Mutating a nanobody against carboxymuconolactone decarboxylase

The target is carboxymuconolactone decarboxylase: MSLDMSTRTARAVALLKESPETLDGFLKLSQIFESTTLDPHSRETVVLTVAERNQCHLCVDMHEAKMAALGPAPDAERLAAVRLFTLRVLASAGAVSDEELAAFEAAGHTRRNALEVVLGIGAYTLSTFANRLTRAA

The starting nanobody, numbered sequentially along its chain: QVKLEESGGGLVQAGGSLRLSCAASGRTLGRLDMGWFRQTPGKERELVAAISALYGTLHYADSVKGRFTISRDNAKSTVYLQMNSLKPEDTAVYYCAAHDVVDDDDYWGPGTQVTVSS

Every structure and outcome here is a computed prediction, and no binding has been measured.

Round 1 tries Y55K in the binder's CDR2 loop, where tyrosine rests against target F26 and M62. Predicted affinity is far lower than for the starting design, which remains the incumbent. The model finds no convincing placement for the mutant, probably because a flexible, charged lysine is a poor substitute for a ring among hydrophobic neighbours.

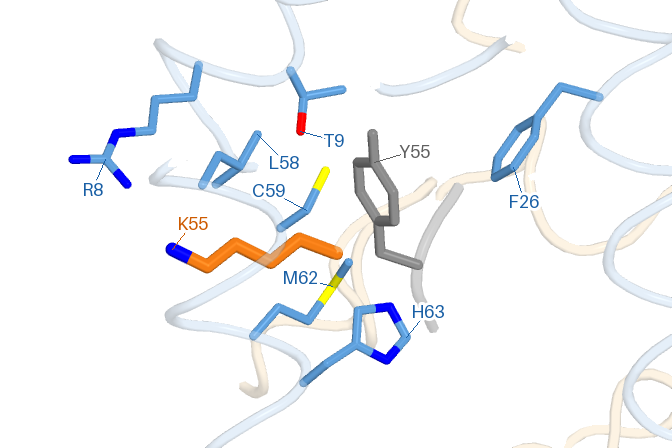
Y55K near target F26 and M62, with the old side chain gray, the new one orange and target residues blue. Throughout, dashed lines are the polar contacts of just the one model drawn; the text follows the consensus of the predictions, so the two can differ.

In round 2, D106S replaces a CDR3 aspartate lying against target M1. The modelled interaction is about as strong as before, and the mutation is not kept. Serine also touches M1, suggesting that this contact does not need a negative charge.

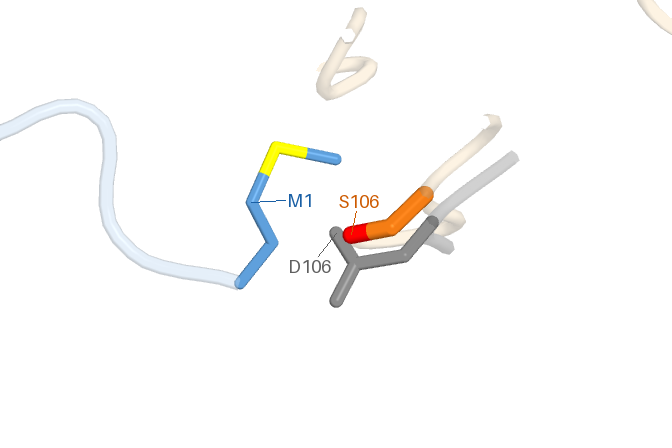
D106S beside target M1.

Round 3 makes S52Y at a CDR2 serine that only grazes target T9. The variant ranks roughly level with the incumbent, which stays. Tyrosine lies against target D4 and M5 and hydrogen bonds to their backbone, while binder T57 loses its hydrogen bond to T9. The gain and loss may cancel.

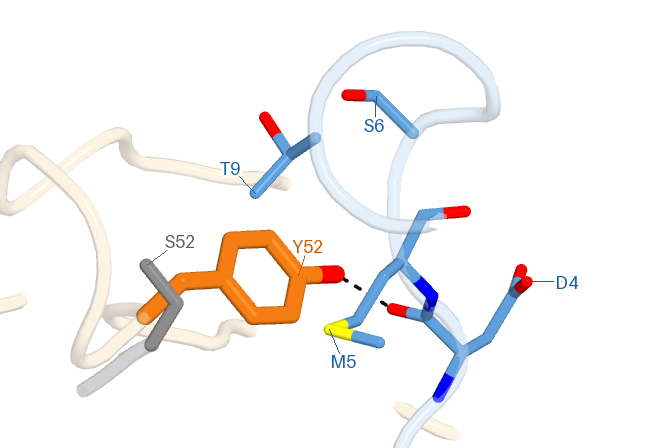
S52Y with target D4, M5 and T9.

Round 4 tests H59N, at a CDR2 histidine with no consistent target contact. It comes out ahead in the prediction and becomes the incumbent. Asparagine touches target D4 and hydrogen bonds to the backbone of L3 and D4. Its compact amide can both donate and accept hydrogen bonds, which probably suits a loop with backbone groups free to pair.

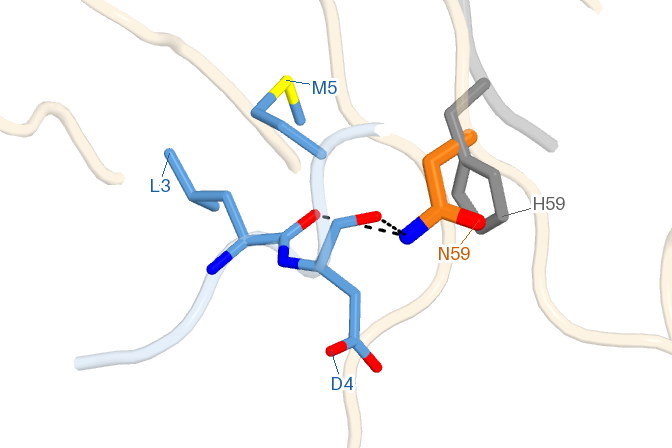
H59N alongside target L3, D4 and M5.

Round 5 introduces V102I in CDR3, where valine sits against target L23 and D24. Predicted affinity is higher, so I102 joins N59 in the incumbent. Isoleucine has the same partners. Its extra carbon may fill the space against the helix better, though the contacts alone do not explain the gain.

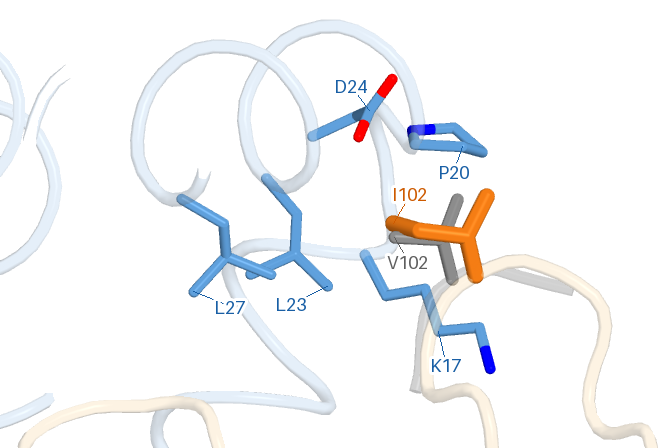
V102I next to target L23 and D24.

The mutation in round 6 is S52D, at a serine that now touches target M5. The design ranks lower and is dropped. Aspartate contacts target M5 and T9, and binder Y55 gains T9 but loses F26. Hydrogen bonds from binder T57 to target T9 and binder D106 to the target M1 backbone disappear. Pressing on T9 may unsettle the surrounding contacts.

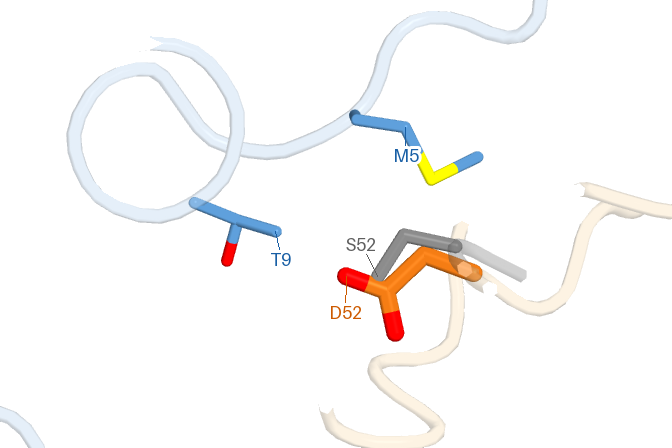
S52D with target M5 and T9.

Round 7 tries Y55N. The incumbent's tyrosine contacts target F26 and M62 and hydrogen bonds to N131. The modelled interaction gets weaker, so tyrosine stays. Asparagine retains only M62, while binder L54 loses target A12 and binder G30 loses its backbone hydrogen bond to target Q31. A small polar group seems unable to cover the surface that the ring does.

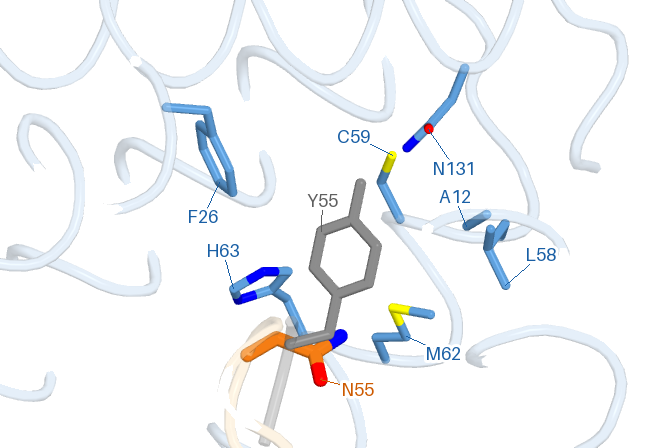
Y55N among target F26, M62 and N131.

In round 8, I102E changes the binder isoleucine lying against target L23 and D24. By the model, this variant is less likely to bind, and it is set aside. Glutamate touches target D24 and L27, bringing two negative charges together, and binder R31 loses its salt bridge to D24. Repulsion is a likely cause, apparently outweighing new contacts from binder Y55 to target H63, Y124 and S127.

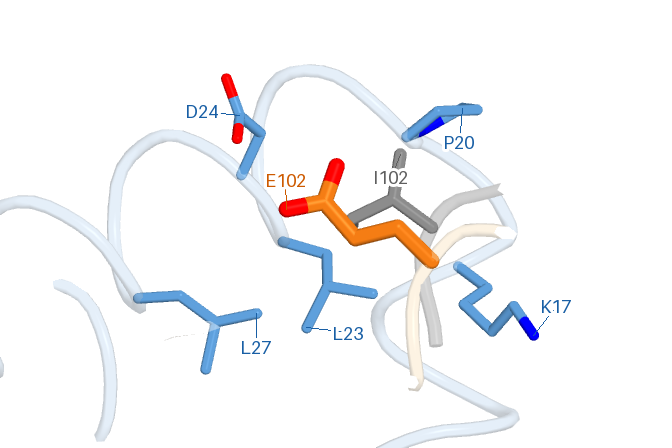
I102E near target L23, D24 and L27.

Round 9 makes G30L in CDR1, where the glycine backbone hydrogen bonds to target Q31. It falls far behind in the prediction and is discarded. No reliable bound arrangement emerges, so contacts cannot show why. Leucine may lack room beside the helix, or the loop may need a backbone shape that glycine adopts more easily.

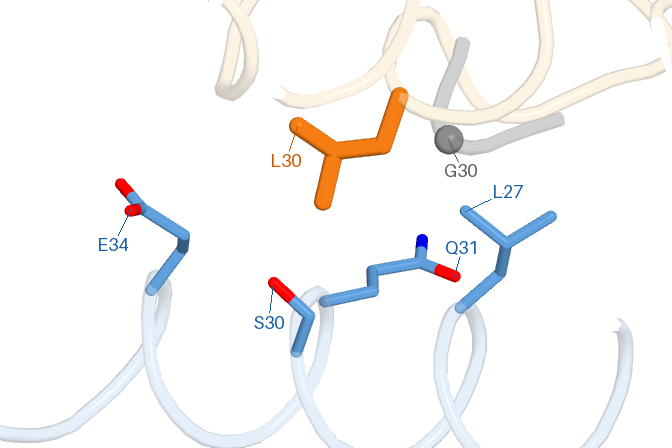
G30L beside target L27, Q31 and E34.

Round 10 tests R31Y, replacing the CDR1 arginine that forms a salt bridge with target D24. Predicted affinity is lower, and arginine is retained. Tyrosine hydrogen bonds to D24 and touches target L27, but binder G30, L54 and Y55 lose their respective contacts with target Q31, A12 and F26. A neutral hydrogen bond probably positions the loops less well than the charge pair.

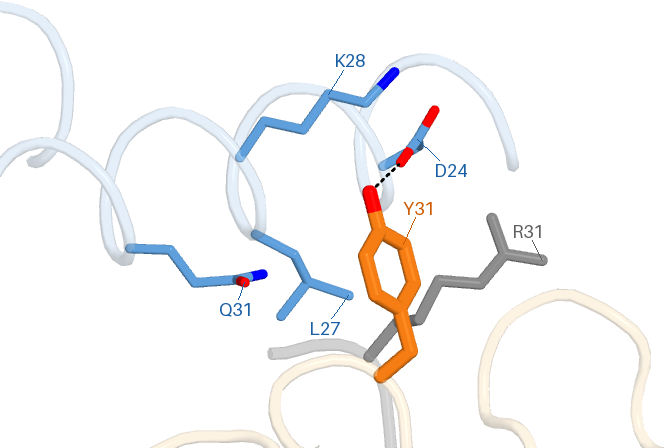
R31Y with target D24, L27 and Q31.

In round 11, Y55F removes the hydroxyl from the binder tyrosine that touches target F26 and M62 and hydrogen bonds to N131. The modelled interaction gets stronger, and F55 is carried forward. The ring now lies against target A12, L58 and M62, and the binder's framework R72 gains a salt bridge with target E34. A fully nonpolar ring may settle better into this hydrophobic patch, even at the cost of a hydrogen bond.

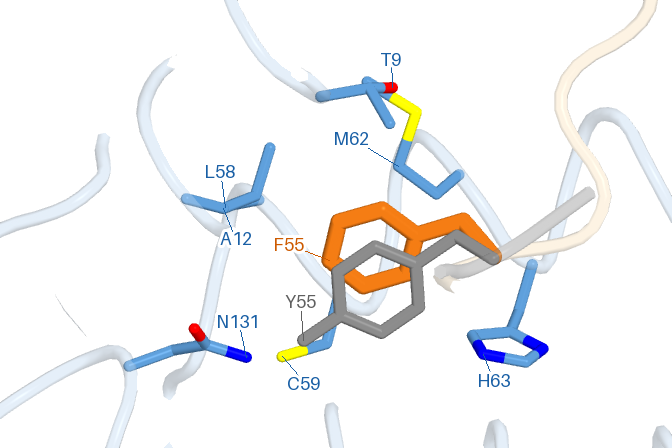
Y55F amid target A12, L58, M62 and N131.

Round 12 tries S52L at the binder serine resting on target M5. The variant ranks far lower and is not kept. Leucine reaches target M5, S6 and T9, and binder F55 adds target F26, H63 and Y124. However, binder R31 loses its salt bridge to target D24, and binder T28 and F37 part from target Q31 and M1. Leucine may wedge against T9 and shift the nanobody, so added contacts need not mean a better fit.

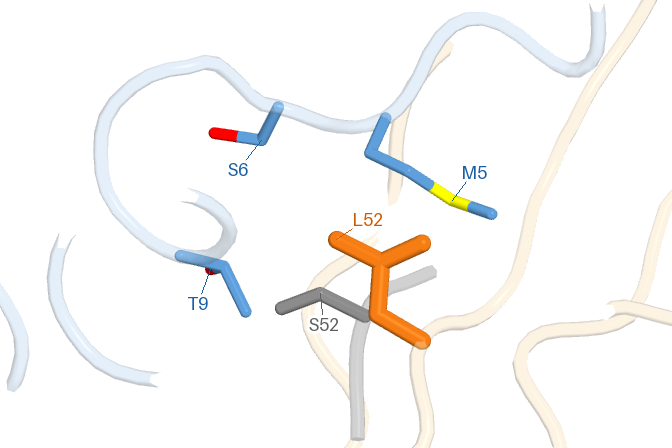
S52L alongside target M5, S6 and T9.

Round 13 makes A53L, enlarging a CDR2 alanine that touches target L27. The model finds this design much less likely to bind, and alanine stays. The complex is too uncertain to show contacts, but the space against L27 plausibly fits a methyl group and little more.

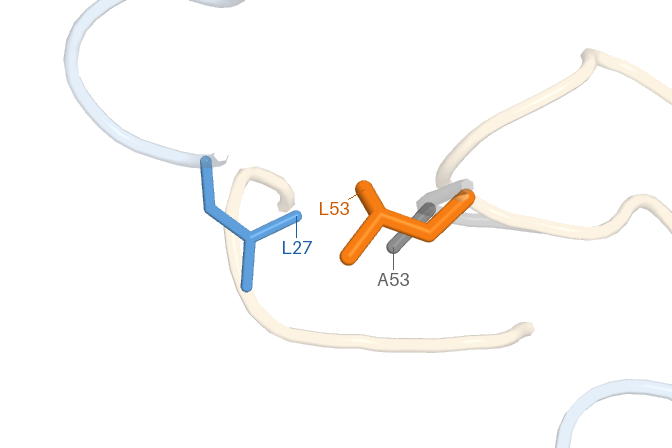
A53L next to target L27.

In round 14, N59H restores the binder's original histidine where asparagine touches target D4 and hydrogen bonds to the L3 and D4 backbone. Predicted affinity is far lower, so N59 remains. Histidine keeps both interactions with D4 but lacks the L3 bond, and the salt bridge from binder R72 to target E34 disappears. Together with round 4, this suggests that the amide's geometry matters.

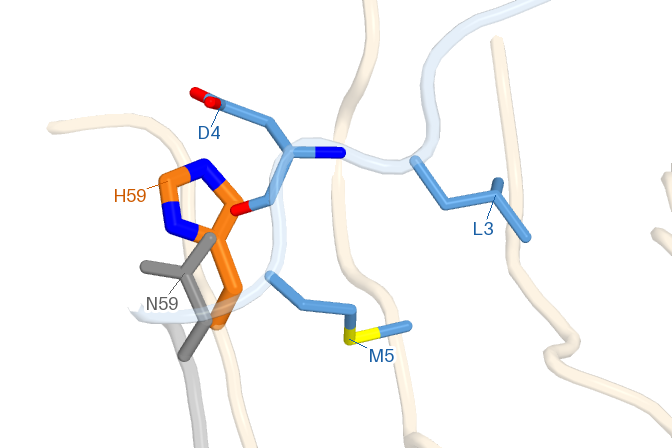
N59H with target L3, D4 and M5.

Round 15 tests F55V, replacing the binder ring that contacts target A12, L58 and M62. The mutant comes out far behind in the prediction and is dropped. The model cannot place it with any certainty. Given the lysine and asparagine results as well, the site seems to need aromatic bulk, which a small hydrophobic side chain cannot supply.

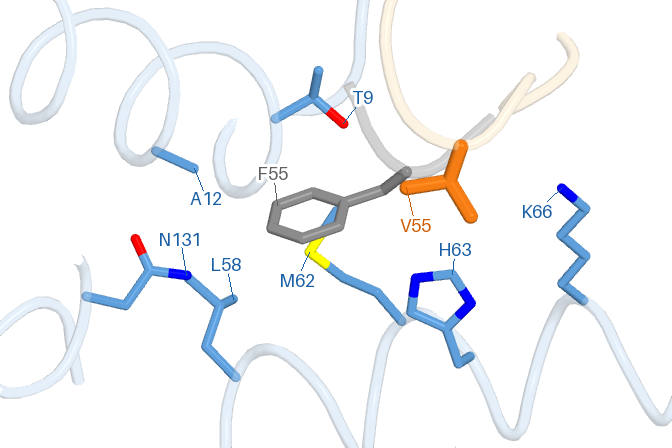
F55V among target A12, L58 and M62.

Round 16 introduces S52E at the binder serine touching target M5. The modelled interaction becomes much weaker, leaving the incumbent in place. Glutamate contacts target M5 and T9, while binder T57 and N59 lose hydrogen bonds to target T9 and the L3 backbone, respectively. Size alone is an unlikely explanation, since tyrosine is tolerated in the starting design. Aspartate, leucine and glutamate all press on T9, whereas tyrosine reaches toward D4 and may compensate through backbone hydrogen bonds.

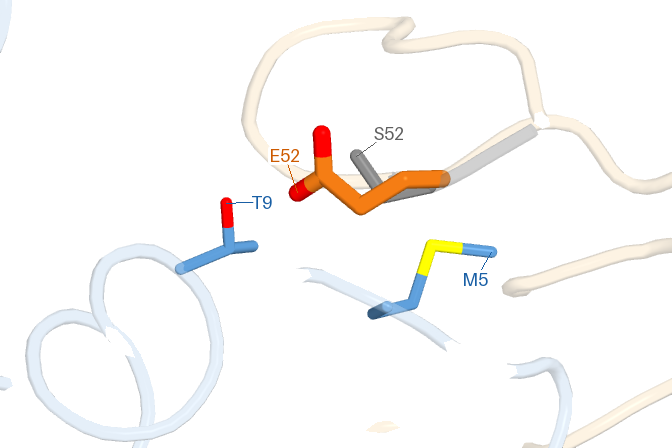
S52E near target M5 and T9.

Round 17 tries I102K at the binder's contact with target L23 and D24. It ranks far lower, and isoleucine is retained. There is no dependable complex to inspect. Although lysine might seem a natural partner for D24, both charges fare poorly here, suggesting that nonpolar contact with L23 matters more.

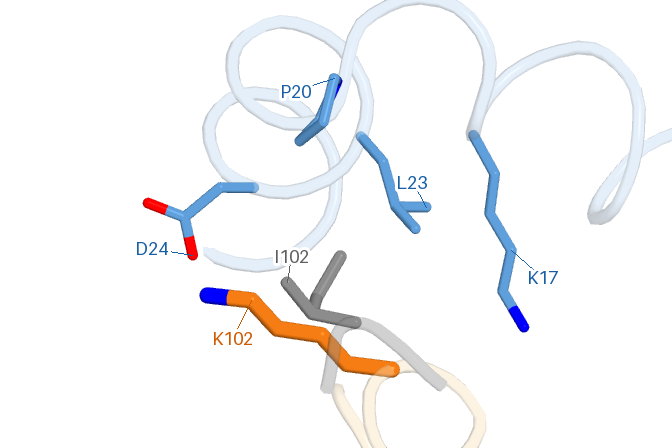
I102K beside target K17, L23 and D24.

The best design overall is Y55F+H59N+V102I. It ranks far higher than the start, and its interface is predicted with moderate confidence.

Its sequence is: QVKLEESGGGLVQAGGSLRLSCAASGRTLGRLDMGWFRQTPGKERELVAAISALFGTLNYADSVKGRFTISRDNAKSTVYLQMNSLKPEDTAVYYCAAHDVIDDDDYWGPGTQVTVSS

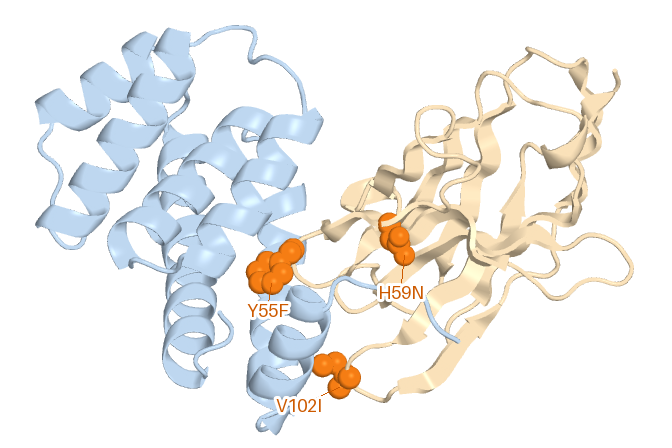
The whole final complex, with the target pale blue, the binder pale orange and the side chains of Y55F+H59N+V102I as orange spheres.

Against this target, the predictions favor phenylalanine at binder position 55 for target A12, L58 and M62, asparagine at 59 for the backbone of target L3 and D4, and isoleucine at 102 against target L23 and D24. They also favor keeping arginine at binder position 31 to pair with target D24, along with the binder's small G30, S52 and A53. Position 106 accepts aspartate or serine in the starting design.

Other modelled contacts remain untested by mutation. Binder F37, L47, A50, A97 and W108 gather around target M1 and L3, binder L54 lies against target A12, V13, L16 and F26, and binder D104 and R72 form salt bridges with target K17 and E34.

On the binder, the predictions argue against leucine at 30 or 53, acidic residues or leucine at 52, small or charged side chains at 55, tyrosine at 31, histidine at 59, and either charge at 102.